Interviewer: Our target is inorganic diphosphatase: MNSTCQACLLRTLFSSAFNHASIYSANDHAHLRPAESKSYGQQRLSIGITMLQHYQHDRNGNFSMTIKVFGHKSPDTDSTGSPLIWAWYLTEICGTPAEACLLGEPNTEAAFMLQRWGFNTPTIIDDVSADDKVVIVDTNNPAELPASINSADILEIIDHHMLAGGIKTLKPITITVRPVACTATIMHDLMGDKAANMPEQIKGAMLSCILSDTLGFRSPTTTDRDREVAEKIAAELELSIPDYAAELFAAKSDISRFSDAQLLRMDSKQYDIGGKSFRISVLETTSADTVLARKESLMQTMPSVASEDQVDQLLLFVIDILAEEATLLVPNDLVKQIAEKSFDATVTGDTVRLPGVVSRKKQIIPSLKF

The starting design is a 65-residue minibinder: MLSKEEQLEIMLQVWRDQKRKFFRKYPGIFDENPDEDDLDEDNEEVVELYKKLKETMKERIREIL

Structure prediction before any mutation:
């Protein structure tokens, strides 16, 4: 009996090959001391050396000016891995003490990356203060950052997203924003020749960030540079990209079941229509039958979700994305009236099929009547 | 062992995550539940990118089925 059958099946989804090489390194990072480097990049190294000379250990045995590096709230793989990469670079190459932090629990893919490459989960924080020095990665949007972000001493931003506005700094800072798919791609380029000094653990994080954000290069946001960096790092790690990407995406199977409440909320928005409030959920699926198999439990859960979300009614449209057809669940007489008036439907049971309905904004909302 | 149904469920979760990443980037929305309602339909370049992403995901789903 092969315990690897699941990995083989997932490789078919994302790649045709499975990589059996292990890249775990048991070495500590003591061999990666950066402080006395004479390598090119002289001005940053000089600044890093000067900053190291001004920093002392804090009262926990660490320097009190340790820089916090973090990404956005609800961290994905890039917002988890990129803080680790940059904290390593600042600490080991620039001689500037830094630590990675997270603004929430990493998702299951990011958690897989942490385990796979031997990281401890970075410290989770929910706020910063005027005493904090910070580097922001993978975002520049205050909505994704602590409400107090503008009170902190922001030193640097490294990002690939649109400029959102709203961040204010205490002084001029370095901002690097480039039109690539992943923050780790930018970091590789900023390191220059020093990228060769990355330990396996950091290379693994970098590869994971890039493959996550590019969907294994299938995302249309993928750039040539993202591919070049990922291919170089994968070669150094002796990994097959299709095989490793399949491992990374398989981590989503650890959330193998969504609760009914999660499904009802997963792709939903609240609206006020005709004096009533609604949560209107469009649940995309490859087969309506698989969702409708749990129809009774979904309908039993709707009242509690509506109560918790303070809406008058929840509407669930199960969208078969290939057939381009909605099935509306009809748990009560109000939803029956809505279906009949809004879509000119005949409702004889607890569901109704609505051929051609696939869009909340373009088709559902404009049609709603009761 | 992953059944066909489990493989499809994983692919739908991948699609949801890809939508979050896309709308965080275009137009810069931090939202747990972004979808085509949040698409700036007047931005033709972004609309085309979204269509390509969705078609990529549909192709992966068809390969499982």
């Amino acid at each position: 009996m092969n315990s690897t059958c699941q990995a083989c099946l997932l490789r078919t989804l994302f790649s045709s090959a499975f990589n059996h090489a292990s890249i775990y390194s048991a070495n500590d990072h003591a061999h990666l001391r950066p402080a006395e480097s004479k390598s090119y990049g002289q001005q940053r190294l000089s600044i890093g050396i000067t900053m190291l000379q001004h920093y002392q250990h804090d009262r926990n045995g660490n320097f009190s000016m340790t820089i916090k590096v973090f990404g956005h709230k609800s961290p994905d793989t890039d917002s988890t891995g990129s803080p680790l990469i940059w904290a390593w670079y600042l600490t080991e190459i620039c001689g500037t003490p830094a630590e990675a932090c997270l603004l929430g629990e990493p998702n299951t893919e990011a958690a897989f990356m942490l385990q796979r490459w031997g990281f401890n989960t970075p410290t989770i924080i929910d706020d910063v203060s005027a005493d904090d020095k910070v580097v922001i990665v993978d975002t520049n949007n205050p909505a994704e950052l602590p409400a107090s972000i503008n009170s902190a001493d922001i030193l640097e931003i490294i990002d690939h997203h649109m400029l959102a506005g709203g961040i204010k700094t205490l002084k001029p800072i370095t901002i690097t924003v480039r039109p690539v798919a992943c923050t780790a791609t930018i970091m590789h380029d900023l390191m220059g020749d020093k990228a060769a000094n990355m330990p396996e653990q950091i290379k693994g994080a970098m590869l994971s960030c890039i493959l996550s954000d590019t969907l294994g290069f299938r995302s249309p946001t993928t750039t040539d540079r993202d591919r070049e960096v990922a291919e170089k790092i994968a070669a150094e790690l002796e990994l097959s990209i299709p095989d490793y990407a399949a491992e990374l995406f398989a981590a989503k199977s650890d959330i193998s079941r969504f609760s009914d409440a999660q499904l009802l909320r997963m792709d939903s928005k609240q609206y006020d229509i005709g004096g009533k409030s609604f949560r209107i959920s469009v649940l995309e699926t490859t087969s309506a039958d698989t969702v409708l198999a749990r129809k009774e439990s979904l309908m039993q859960t709707m009242p509690s979700v509506a109560s918790e979300d303070q809406v008058d009614q929840l509407l669930l449209f199960v969208i078969d994305i290939l057939a381009e057809e909605a099935t509306l669940l009809v748990p009560n007489d109000l939803v029956k009236q809505i279906a009949e008036k809004s879509f000119d439907a005949t409702v004889t049971g607890d569901t109704v099929r609505l051929p051609g309905v696939v869009s909340r904004k373009k088709q559902i909302i404009p049609s709603l009547k009761f | 062992m992953l059944s066909k149904e489990e493989q499809l469920e994983i692919m739908l979760q991948v699609w949801r995550d890809q939508k979050r990443k896309f709308f965080r980037k275009y137009p810069g929305i931090f939202d747990e539940n972004p979808d085509e309602d949040d698409l700036d339909e007047d931005n033709e370049e972004v609309v085309e990118l979204y269509k390509k992403l969705k078609e990529t995901m549909k192709e992966r789903i068809r390969e499982i089925l």

Where does it sit?

Designer: Its first helix runs from the target's hydrophobic Leu13 and Phe14 into a polar region around Asp76, Asp213 and His160. The following loop meets target Lys269 and Arg360, and the second helix lies against target Pro220, Arg218 and Leu322. Every structure and effect here comes from computing the interface, not measuring it. Each round mutates the working design, and only predicted improvements carry forward.

Interviewer: Would you keep or drop glycine in place of Leu2?

Designer: Either way, predicted binding doesn't shift, so leucine stays. It rests against target Gln6 and Leu9, while glycine finds no lasting partner. That packing seems dispensable.

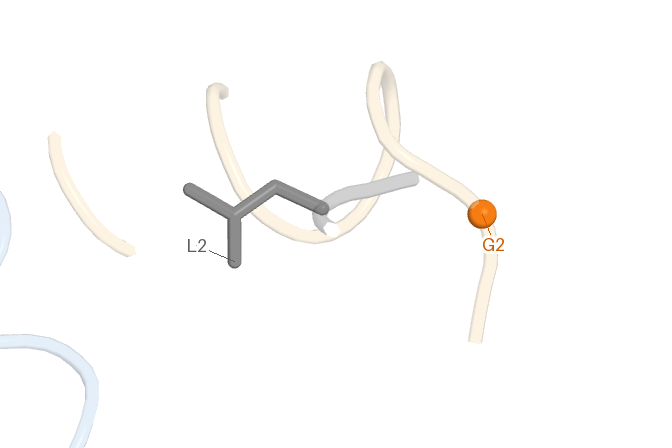
Glycine (orange) in place of Leu2 (gray), with the old binder overlaid on the new pose and no target residue, otherwise blue, near enough to draw. Dashes in these pictures mark polar contacts in a single prediction; the description keeps to bonds found in a majority of the models.

Interviewer: With phenylalanine in place of Asp37, should we expect improvement?

Designer: No, expect no meaningful change. Aspartate forms a salt bridge with target Arg360 and hydrogen-bonds to the backbone of Lys361, whereas phenylalanine only grazes target Asp267. New contacts, including a salt bridge from binder Glu36 to target Lys269, may compensate.

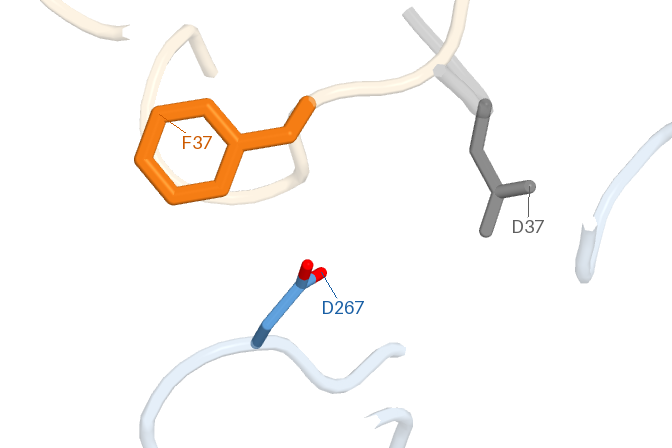
Phenylalanine in place of Asp37 near target Asp267, with the old binder overlaid on the new pose.

Interviewer: Rate histidine in place of Glu9: helps, hurts or neutral?

Designer: Neutral, by prediction. Glutamate skims target Ser256 and Phe258. Histidine settles against target Ile255 and hydrogen-bonds to its backbone, so an added contact needn't bring a gain.

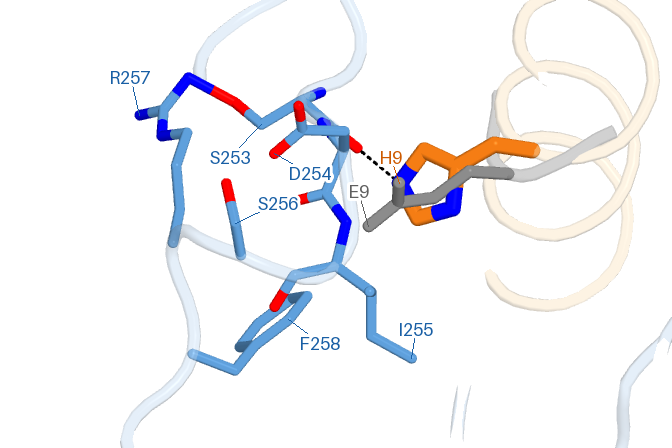
Histidine in place of Glu9, with target Ile255, Ser256 and Phe258.

Interviewer: Keep or drop phenylalanine in place of the binder's Met1?

Designer: Modelled binding is similar either way, so methionine stays. It only brushes target Cys5 and Leu9, and the aromatic ring finds no steady hold.

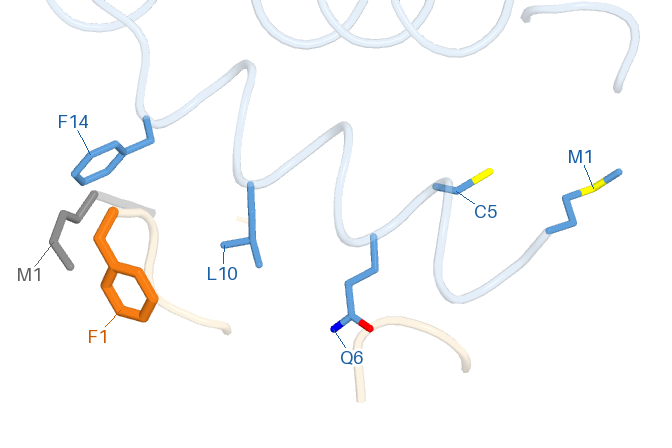
Phenylalanine in place of binder Met1, with target Cys5, Gln6 and Leu10.

Interviewer: If we introduce glutamate in place of Leu49, should the binder improve?

Designer: No, expect a large decline. Leucine sits against target Pro220, which glutamate scarcely reaches. A carboxylate prefers water and is probably a poor partner for that nonpolar ring. Farther off, binder Lys25 loses its hydrogen bonds to target His160, and binder Leu8 leaves target Thr286, suggesting a wider disturbance.

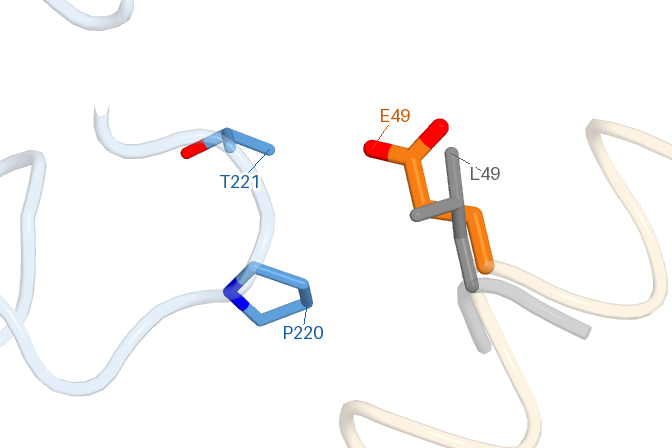
Glutamate in place of Leu49, with target Pro220 and Thr221.

Interviewer: How do you rate glutamate in place of Asp37?

Designer: Neutral, as computed. The longer acid preserves the bonds to target Arg360 and Lys361 and adds a salt bridge to Lys269. It suits this basic patch, but since phenylalanine does about as well, the position appears tolerant.

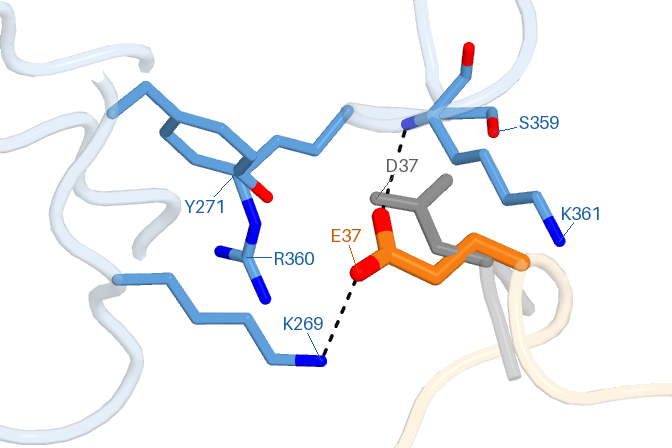
Glutamate in place of Asp37, with target Lys269, Arg360 and Lys361.

Interviewer: Would you keep histidine in place of Leu65?

Designer: Keep it; predicted binding improves, and it enters the working design. Leucine makes only glancing contact with target Leu322, while histidine's polar ring hydrogen-bonds to the backbone of target Thr286. The backbone of binder Leu8 also bonds to that threonine, and binder Ile61 gains packing against target Ile321. Together these may secure this end of both helices.

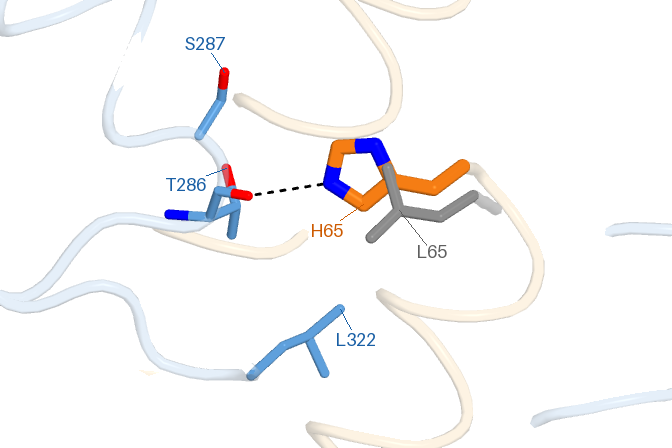
Histidine in place of Leu65, with target Thr286, Ser287 and Leu322.

Interviewer: Should we expect a gain from alanine in place of Arg16?

Designer: No, expect a decline. Arginine lightly touches target Phe258, Met266, Leu283 and Glu284, and alanine holds none of them. Binder Leu8 trades target Thr286 for Thr290 and Val291, and binder Leu12 loses target Thr285. The long side chain may help position the helix.

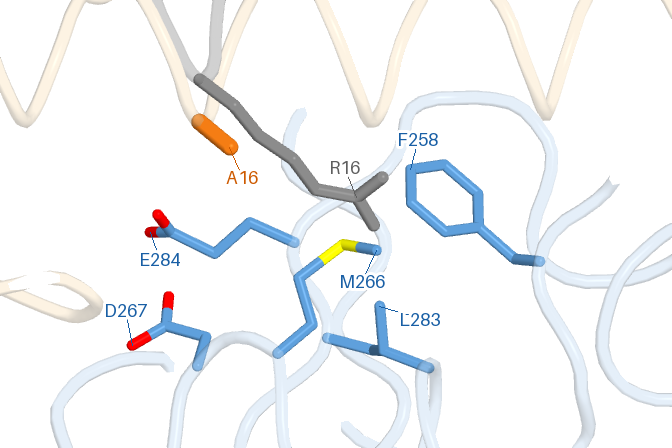
Alanine in place of Arg16, with target Phe258, Met266 and Glu284.

Interviewer: Does glycine in place of Arg16 help, hurt or do neither?

Designer: It hurts predicted binding, so arginine stays. Glycine also lacks steady contacts, and the design loses the hydrogen bond from binder Leu8 to target Thr286 and the packing of binder Ile61 against target Ile321. Glycine can loosen helices, but helix-friendly alanine also suffers, making the missing side chain the likelier cause.

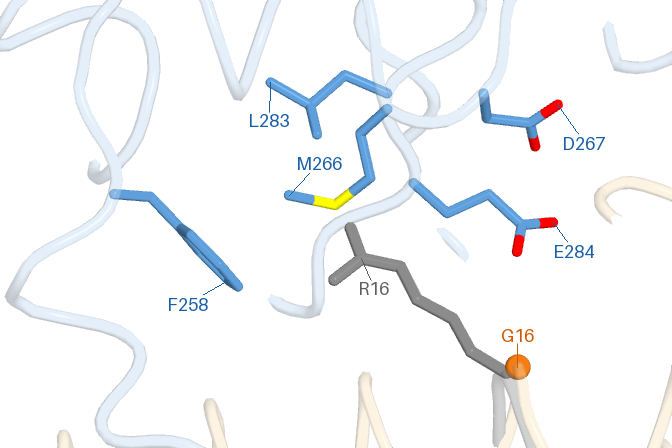
Glycine in place of Arg16, with target Phe258, Met266 and Glu284.

Interviewer: Keep or drop methionine in place of Arg60?

Designer: Keep it; computed binding improves, giving a new working design. Arginine has no stable contact going into this round, and in the starting design it lies near target Arg218, another positive charge. Methionine nestles against target Leu13, Phe14, Leu215 and Arg218. A flexible, uncharged chain plausibly fits this largely hydrophobic patch without repulsion. The gain comes even though binder His65 loses its hydrogen bond to target Thr286.

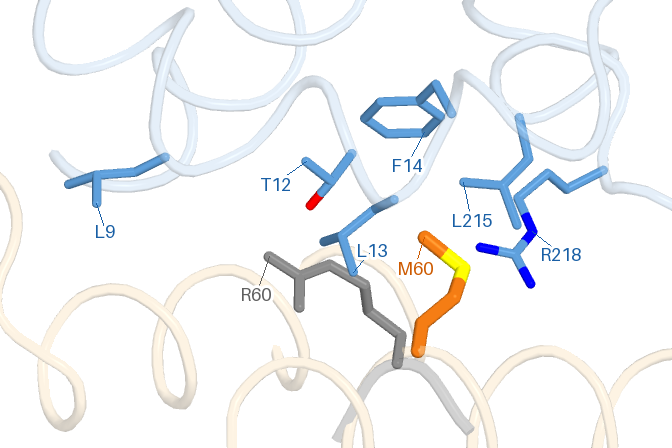
Methionine in place of Arg60, with target Leu13, Phe14, Leu215 and Arg218.

Interviewer: Should leucine in place of Glu63 improve the binder?

Designer: No, expect little change. Both side chains lean on target Leu13. Leucine gives up a salt bridge with target Arg218 for packing against target Phe18, perhaps an even exchange.

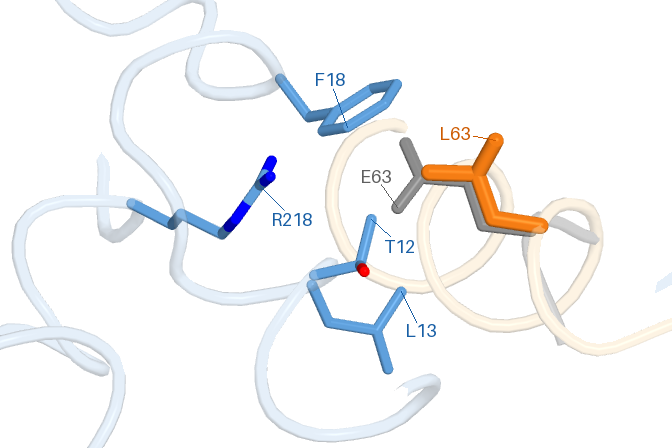
Leucine in place of Glu63, with target Leu13, Phe18 and Arg218.

Interviewer: Rate valine in place of Pro27.

Designer: It helps, by prediction, and joins the working design. Both residues merely graze target Met162, so their own contacts don't explain it. Nearby, binder Lys25 exchanges a hydrogen bond to the backbone of target His160 for packing against that residue and a backbone-to-backbone bond with Met162. Binder Tyr26 also meets target Thr221. Removing proline's rigid ring may let the helix end settle differently.

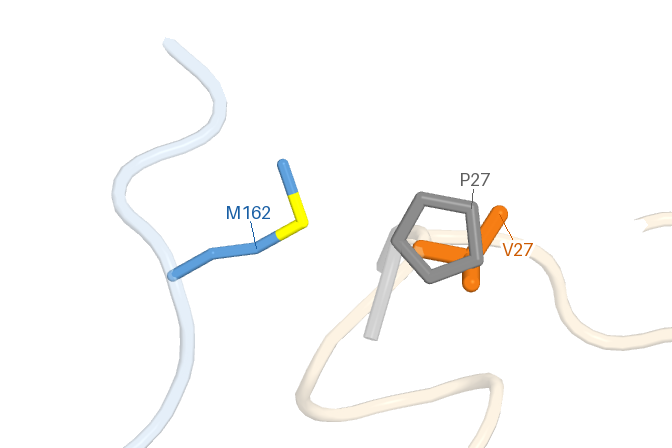
Valine in place of Pro27, with target Met162.

Interviewer: With glutamate in place of Phe30, should we expect improvement?

Designer: No, expect much the same result. Phenylalanine covers target Asn141, Ala143 and Glu144, while glutamate retains only Glu144. The ring's broader contact apparently adds little.

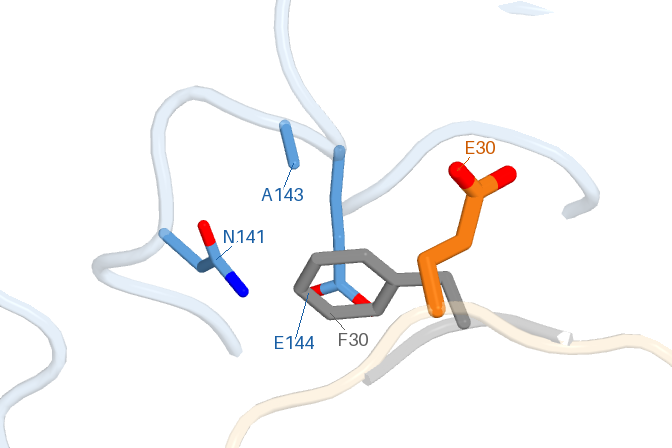
Glutamate in place of Phe30, with target Asn141, Ala143 and Glu144.

Interviewer: Methionine in place of Val27: helps, hurts or neutral?

Designer: Neutral in the prediction. Methionine hardly engages target Met162, just like valine, and binder Arg16 loses its packing against target Met266. The result fits the idea that removing proline matters more than which of these replaces it.

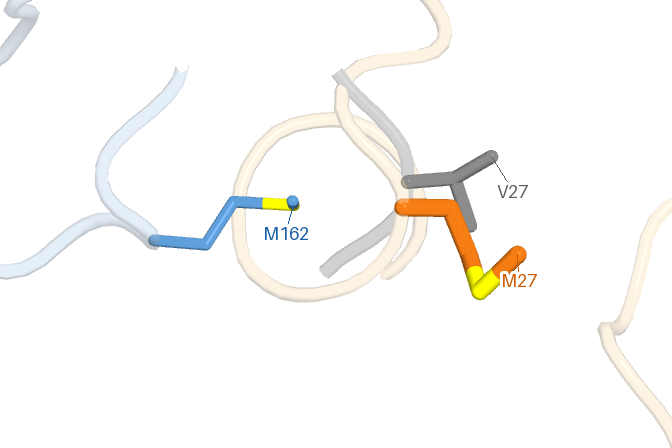
Methionine in place of Val27, with target Met162.

Interviewer: Would you keep or drop leucine in place of the binder's Met1?

Designer: Either way, expected binding holds level, so methionine remains. It just brushes target Gln6, and leucine has no steady partner. Binder Leu2 loses target Gln6, and binder Glu41 loses its salt bridge to target Lys362, without evident cost.

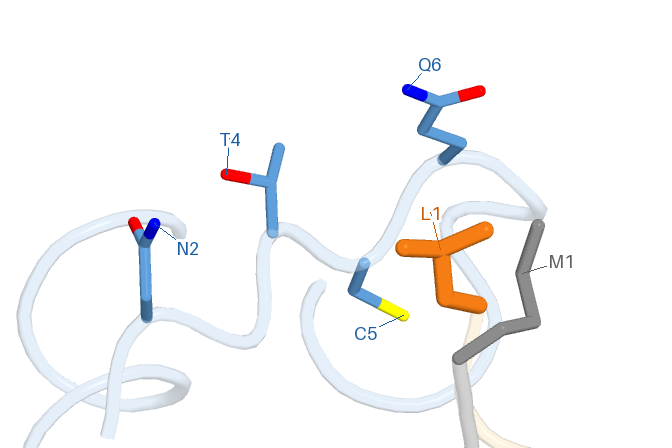
Leucine in place of binder Met1, with target Asn2, Thr4, Cys5 and Gln6.

Interviewer: Which design comes out best?

Designer: The one with histidine in place of Leu65, methionine in place of Arg60 and valine in place of Pro27. It is predicted to bind far better than the start, with a confidently modelled interface: MLSKEEQLEIMLQVWRDQKRKFFRKYVGIFDENPDEDDLDEDNEEVVELYKKLKETMKEMIREIH

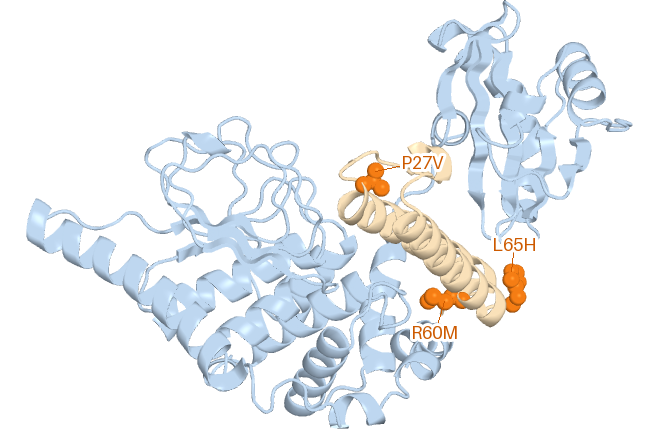
The final complex, with the target pale blue, the binder pale orange and the side chains of binder Val27, Met60 and His65 as orange spheres.

Interviewer: What does this target want from a binder?

Designer: The predictions favor nonpolar side chains at two points on the second helix: Leu49 against target Pro220, and Met60 against target Leu13, Phe14 and Leu215. They also favor the long Arg16, valine or methionine at position 27, and histidine at 65, though its hydrogen bond doesn't persist.

The first helix supplies a modelled polar network: binder Asp17 pairs with target Lys252, Lys19 with target Glu284, Lys21 with target Asp76 and Asp213, Arg24 with target Glu144, and Lys25 with target His160. No round mutates these, so their individual worth is untested. Binder positions 1, 2, 9, 30, 37 and 63 tolerate the substitutions tried, without gain.

The predictions argue against glutamate at binder position 49, very small residues at 16, arginine at 60 and proline at 27.